Client: The target is fumarase D from Pseudomonadota: MKFSEQEIKPVWDEVARLIGDSVMQLRHRGEVLSVETLARHLTQRLAESHDIERRILIGAAINMLKDGK

The starting binder is this nanobody: EVQLVESGGGLVQPGGSLRLSCAASRFSSPLYLMYWVRQAPGKGLEWVSEILVSVGTTKYPDSVKGRFTISRDNAKNTLYLQMNSLRPEDTAVYYCAARGLVVVGGRIRFPDYRGQGTLVTVSS

Folding the sequences together gives this model.
Amino acid sequence: MKFSEQEIKPVWDEVARLIGDSVMQLRHRGEVLSVETLARHLTQRLAESHDIERRILIGAAINMLKDGK
Amino acid sequence: EVQLVESGGGLVQPGGSLRLSCAASRFSSPLYLMYWVRQAPGKGLEWVSEILVSVGTTKYPDSVKGRFTISRDNAKNTLYLQMNSLRPEDTAVYYCAARGLVVVGGRIRFPDYRGQGTLVTVSS
């Protein structure tokens, strides 16, 4: 997944917020923090979300976390 | 100017199967969600399946769960809907659809695209 320069900041801000929230949730639960546990947590949030736009953003966050894109 | 073109519709008997295809082209930004909706005669649009392209997860409403399977060929940008155990109430025009992600004026937008549809008739 690739974004133009004008697209990068608003999308990065949302992705960073989603990942950061998952970090805080894992730390609150005392769970190990890793790419795998973050992706699992985000996948659970994705399954629980019914807002299409939020699901698209969560999916983008998972993809960027796993592939570095 | 995203272009979605459906094919594979037709007449099938109850209990039969049919596979719909949707070719996606002419997109300048990634398509993040692809889905199928249907419109039965005289009814509104009903969502029947979706796939989140970035991670491959799928969702279905109870009305088709276990009978319909959405899939995507990433290399060909082609979306499929495998429909099994078809019932007369599945008769509808089936539309392939997608949501993109763009930034306009510093805000994230999720444009929605839809094809022309393909007719599926389930009748004995």

Every structure and change in binding here is predicted, not measured.

The first trial is V55I, where the binder's V55 touches the target's L46, G59 and I62. Is this variant worse at binding than the start?

Consultant: No, it's predicted to be better, and it becomes the working design. I55 touches the target's G59, I62 and N63. Its extra carbon may fit the helix better in this setting.

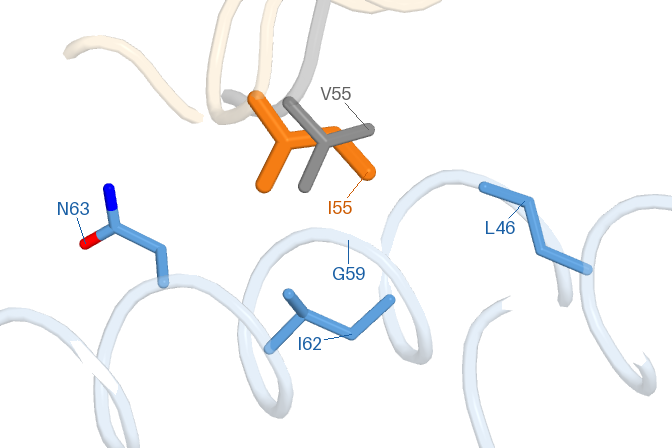
V55I beside target L46, G59, I62 and N63, with the old side chain gray, the new one orange and the target's residues blue. Here and below, any dashes link polar atoms that lie close in one sampled model; the text counts only contacts that most of the models share.

Client: Next are L33P, L52V and L101R. All three leucines touch the target's I56; L52 also meets L46 and R55, and L101 meets L57. Will these replacements let the binder engage more strongly?

Consultant: No, far less strongly in the prediction, so the working design stays. No reliable pose emerges to show new contacts. Disturbing three nonpolar side chains around target I56 plausibly costs packing, but none can be blamed alone.

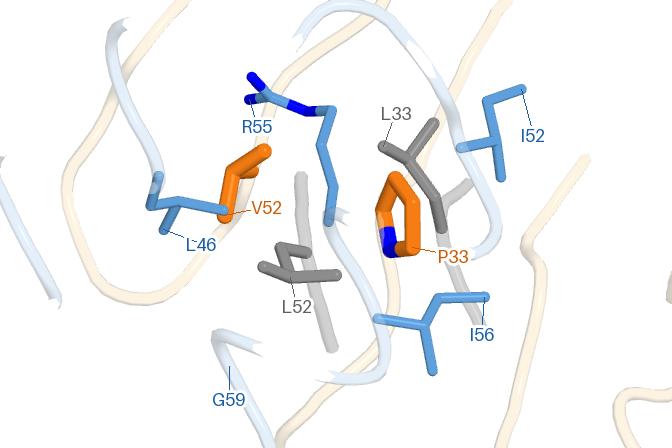
L33P and L52V with target L46, I52, R55, I56 and G59.

Client: Say what L31Y, G56D and R99K do to the interaction. L31 touches target A60, G56 has no steady partner, and R99 lies against target I52, E53 and I56, forming a salt bridge with E53.

Consultant: They tighten the modelled interaction, and all three enter the working design. Y31 reaches the target's F3, A60, N63 and M64, hydrogen bonding to N63, while binder S29, L101 and V103 also gain contact with F3. D56 finds no steady partner, and K99 keeps the packing without the salt bridge. The ring's reach is a likely explanation, though the trial doesn't isolate it.

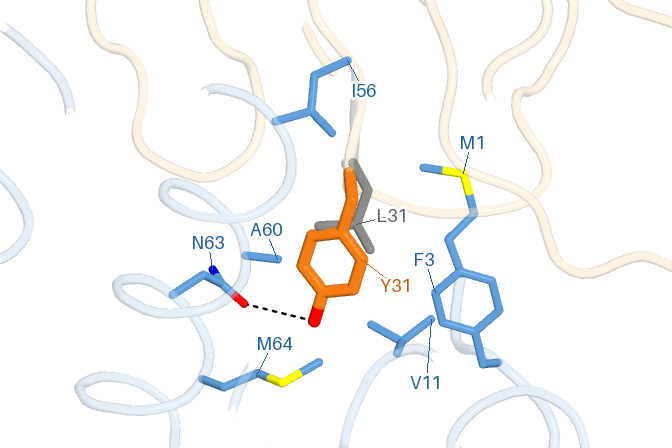
L31Y among target residues including F3, A60, N63 and M64.

Client: Tell me whether a variant with S28P and I55V gains or loses affinity. S28 grazes the target's M1 and K2, and I55 rests on its I62 and N63.

Consultant: Neither; predicted affinity is about unchanged, and the working design stands. P28 grazes target M1, and V55 touches target G59 and I62. Isoleucine's earlier advantage seems to depend on its surroundings, unless P28 offsets its loss.

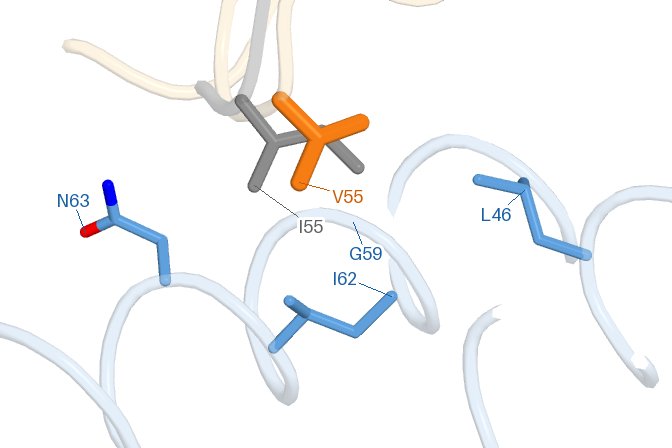
I55V near target L46, G59, I62 and N63.

Client: Do Y31L, S54A and K99R improve affinity? Y31 spans the target's F3, A60, N63 and M64, S54 hydrogen bonds to its G59 and N63, and K99 touches its I52, E53 and I56.

Consultant: No, predicted affinity drops, so none is kept. L31 retains only target F3 and A60. A54 keeps its backbone bond to target N63 but loses the G59 bond, and R99 restores the E53 salt bridge. That bridge apparently cannot make up for the losses.

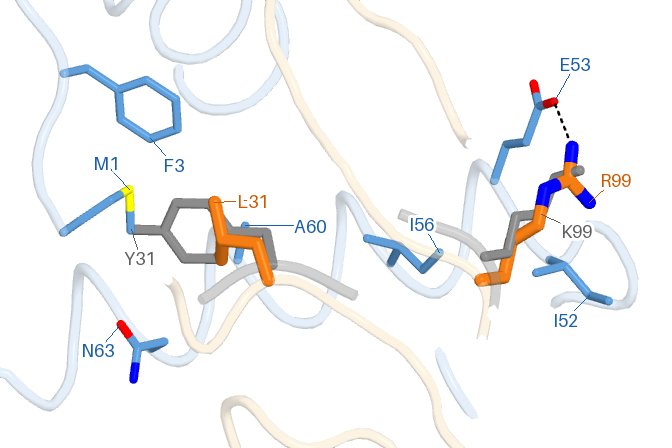
Y31L and K99R with target residues including F3, E53, I56 and A60.

Client: Are F27S and Y31E a help, a hindrance, or neither? F27 only brushes target M1, while Y31 covers the target patch of F3, A60, N63 and M64.

Consultant: A hindrance to predicted binding, so both are dropped. S27 has no steady contact, E31 touches only target A60, and binder S29 and V103 lose target F3. A carboxylate probably suits this largely nonpolar patch poorly.

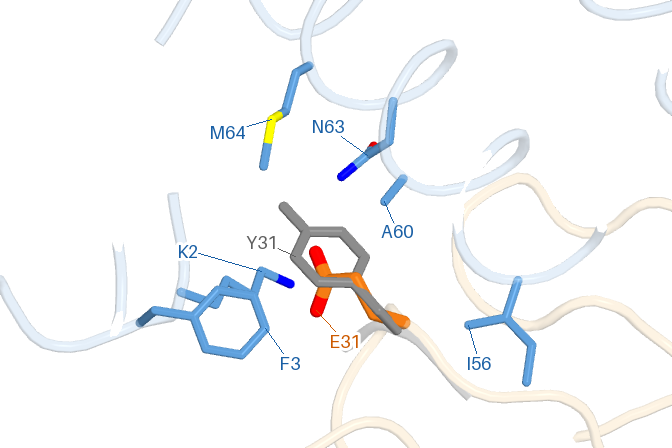
Y31E facing target residues including F3, A60, N63 and M64.

Client: Is a variant with R26K and S54L worse at binding than the working design? R26 has no steady partner, and S54 hydrogen bonds to target G59 and N63.

Consultant: No, they're predicted to be comparable, and the working design stays. K26 touches target M1, and L54 lies against target N63 without either hydrogen bond. Those bonds may matter little, or the new packing may compensate.

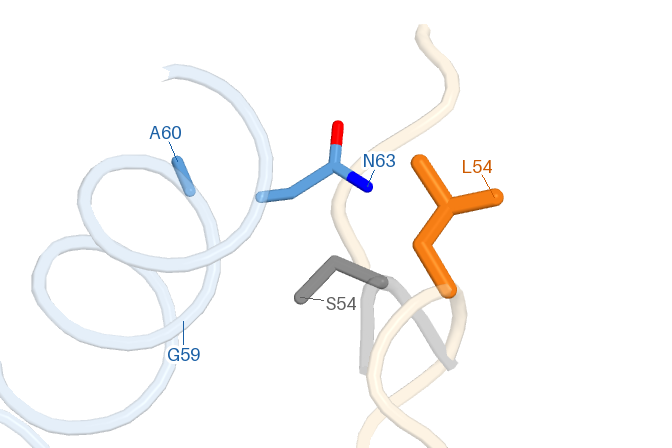
S54L beside target G59, A60 and N63.

Client: Will I55V with F110K make the binder engage more strongly? I55 touches the target's I62 and N63, and F110 sits on its E53, I56 and L57.

Consultant: No, computed binding is far weaker, and neither is kept. V55 touches target G59 and I62. K110 forms a salt bridge with target E53 but leaves I56 and L57. Since I55V is tolerated alongside S28P, the likely cause is exchanging a ring on nonpolar surface for a charge.

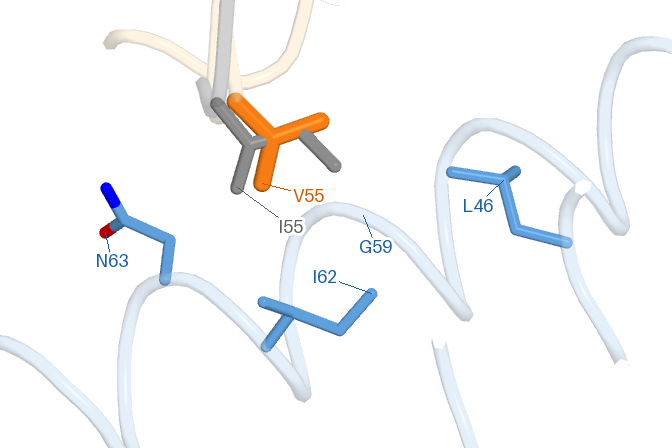
I55V with target L46, G59, I62 and N63.

Client: What do P30F and L101D do to the interaction? P30 skims target M1, and L101 rests against target F3 and I56.

Consultant: They loosen it greatly in the prediction, so the working design holds. The variant's placement is too uncertain to assign contacts. Putting a charge against nonpolar residues could be costly, but so could replacing a proline that shapes the loop.

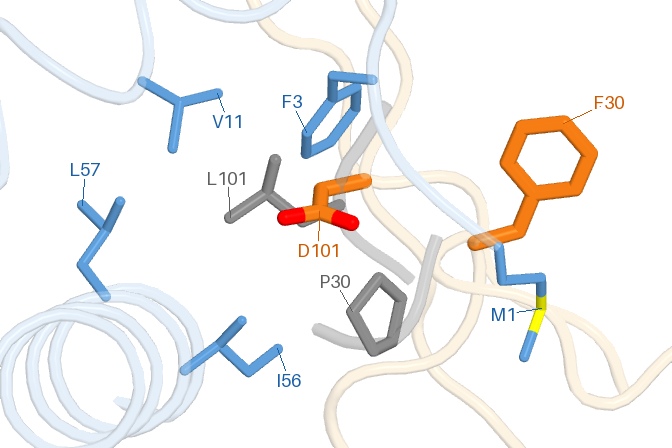
L101D and P30F laid onto the earlier design's pose, near target M1, F3, V11, I56 and L57.

Client: Does the binder gain or lose affinity with Y31D and L33F? Y31 contacts the target's F3, A60, N63 and M64, and L33 its I56.

Consultant: It loses a great deal of predicted affinity, and both are set aside. D31 touches target I56, G59 and A60, hydrogen bonding to A60's backbone, but gives up F3, N63 and M64. F33 adds target I52. Losing the tyrosine ring probably hurts, and the bulkier F33 may also disturb the fit.

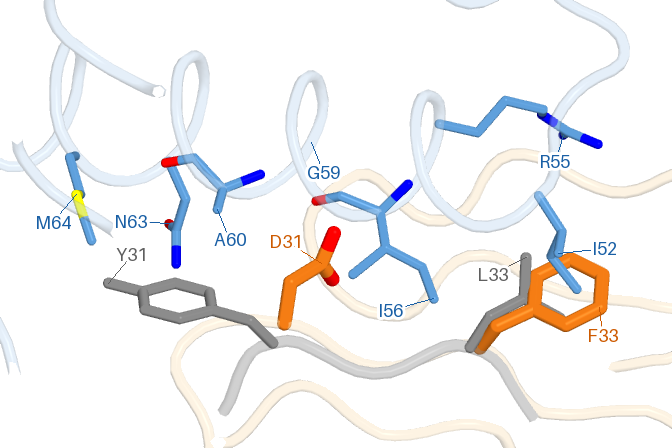
Y31D and L33F with target residues including I52, I56, G59 and A60.

Client: Tell me whether S29I, Y31L and I55T improve affinity. S29 touches target F3, Y31 covers its usual patch, and I55 meets target I62 and N63.

Consultant: No, affinity is expected to drop, so nothing carries forward. I29 has no steady contact, L31 keeps only target A60, and T55 touches target G59 and I62. Binder L101 and V103 also lose target F3, suggesting that packing around F3 unravels.

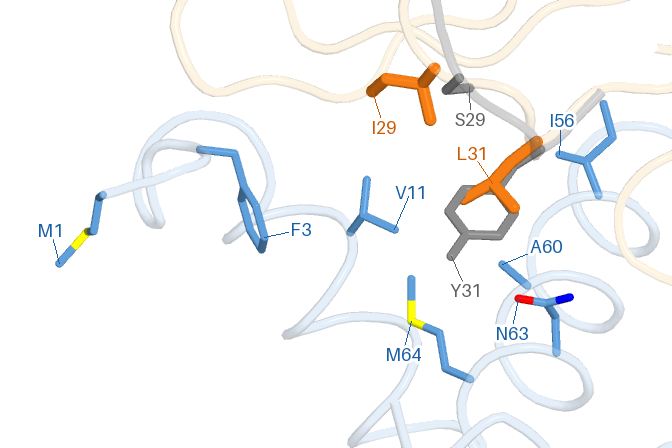
Y31L and S29I near target residues including F3, A60, N63 and M64.

Client: What is your verdict on F110I alone: help, hindrance, or neither? F110 lies on the target's E53, I56 and L57.

Consultant: A hindrance to modelled binding, so F110 stays. I110 keeps target E53 and I56 but misses L57, and binder K99 loses E53 and I56. Being nonpolar seems insufficient here; the ring's size and shape probably count.

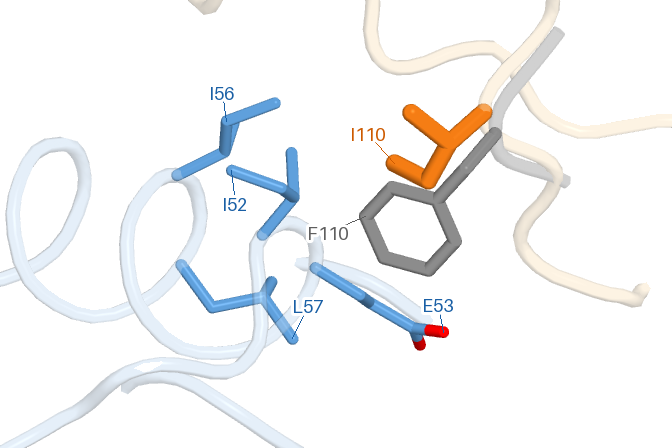
F110I against target I52, E53, I56 and L57.

Client: Is a variant with Y31L, L52K and F110Y worse at binding? Y31 covers the target's F3, A60, N63 and M64, L52 its L46, R55 and I56, and F110 its E53, I56 and L57.

Consultant: Yes, far worse by prediction, and the working design is unchanged. Without a dependable pose, reasons are tentative. K52 would bring positive charge near target R55, L31 lacks the ring, and Y110 adds a hydroxyl that may be awkward to bury.

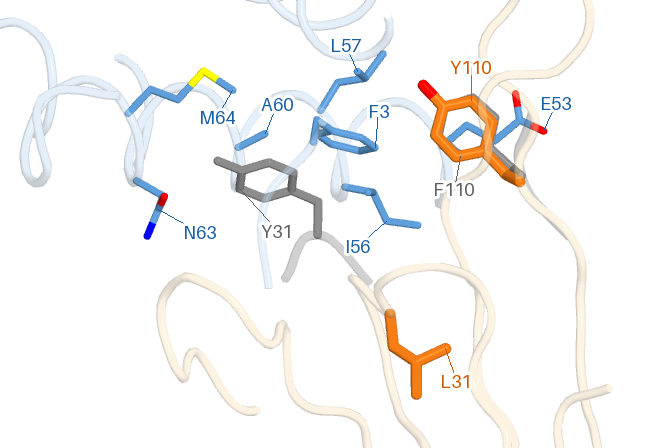
Y31L and F110Y laid onto the earlier design's pose, with target residues including F3, I56, L57 and N63.

Client: Will S28T, S54A and T57D give stronger engagement? S28 grazes target M1 and K2, S54 bonds to target G59 and N63, and T57 just reaches target L46.

Consultant: No, predicted binding is about as strong, so the working design stays. T28 still grazes target M1, and A54 keeps its backbone bond to target N63. D57 touches target L46 and forms a salt bridge with R55. The cost of stripping water from those charges may cancel their attraction.

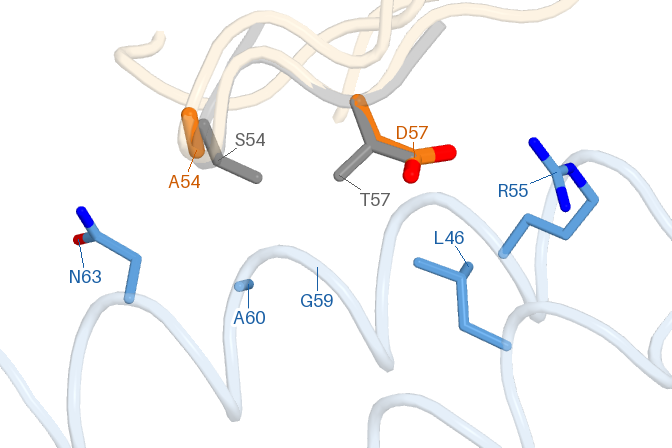
S54A and T57D with target L46, R55, G59, A60 and N63.

Client: Say what K99L and I108L do to the interaction. K99 touches the target's I52, E53 and I56, and I108 its P10, V11 and E14.

Consultant: They loosen the computed interaction sharply, and neither is kept. L99 retains target I52 and I56 but loses E53, while L108 trades target E14 for L57. Removing a positive charge near E53 may matter, but these modest contact changes don't explain so large a drop.

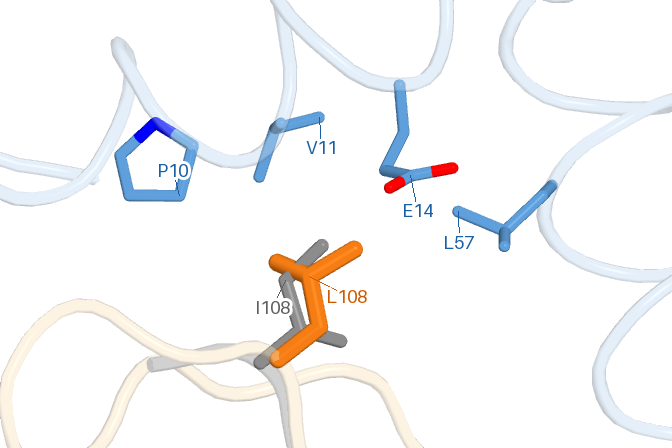
I108L beside target P10, V11, E14 and L57.

Client: Does a variant with Y31W and S54P gain or lose affinity? Y31 touches target F3, A60, N63 and M64, and S54 hydrogen bonds to target G59 and N63.

Consultant: It gains predicted affinity and becomes the working design. W31 keeps tyrosine's contacts, including the hydrogen bond to target N63, and adds target I8 and V11. P54 rests on N63 without serine's bonds. The larger ring plausibly bridges the two helices, and proline may stiffen its loop, but their contributions aren't separated.

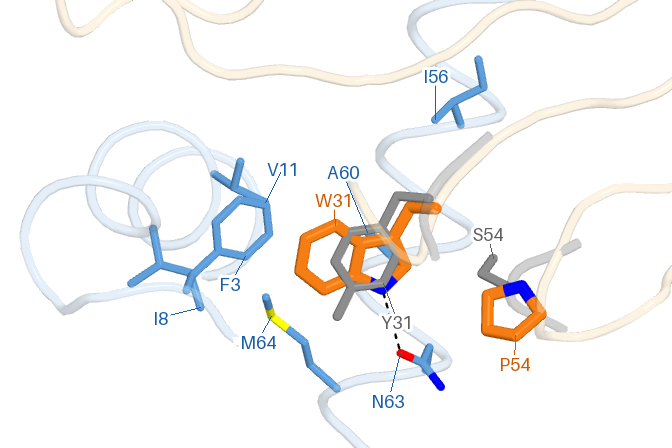
Y31W and S54P among target residues including F3, I8, V11, A60, N63 and M64.

Client: Which design is best overall?

Consultant: That one, predicted to bind far better than the start. It carries L31W, S54P, V55I, G56D and R99K: EVQLVESGGGLVQPGGSLRLSCAASRFSSPWYLMYWVRQAPGKGLEWVSEILVPIDTTKYPDSVKGRFTISRDNAKNTLYLQMNSLRPEDTAVYYCAAKGLVVVGGRIRFPDYRGQGTLVTVSS

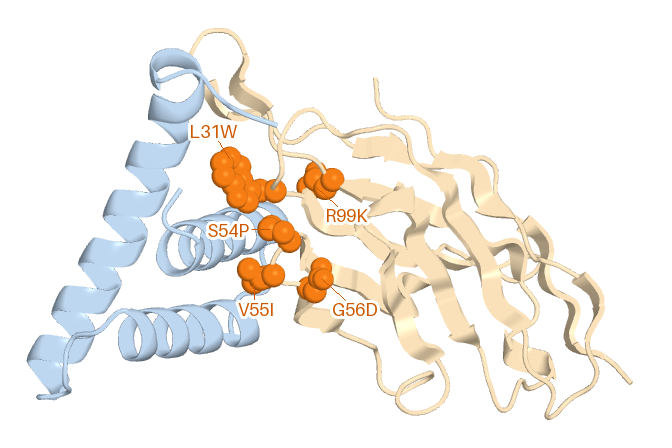
The whole final complex, with the target pale blue, the binder pale orange and side chains that differ from the start as orange spheres.

Client: What does this target want from a binder?

Consultant: The predictions favor broad nonpolar coverage of its helices. At binder position 31, they favor a large aromatic that reaches target F3, A60 and M64 and hydrogen bonds to N63. At 110, they favor phenylalanine over target I56 and L57, with binder leucines 33, 52 and 101 also surrounding I56. Binder V103 and I108 cover target P10, and E50 pairs with target R55, though none is tested alone.

Position 99 appears to suit a long, positive side chain, and 55 suits isoleucine or valine. Position 54 is permissive, and its serine hydrogen bonds seem dispensable.

The predictions disfavor variants with smaller or acidic residues at 31, or with charges at 52, 101 or 110, although that evidence comes from combined replacements. Above all, they argue against giving up nonpolar packing for a salt bridge.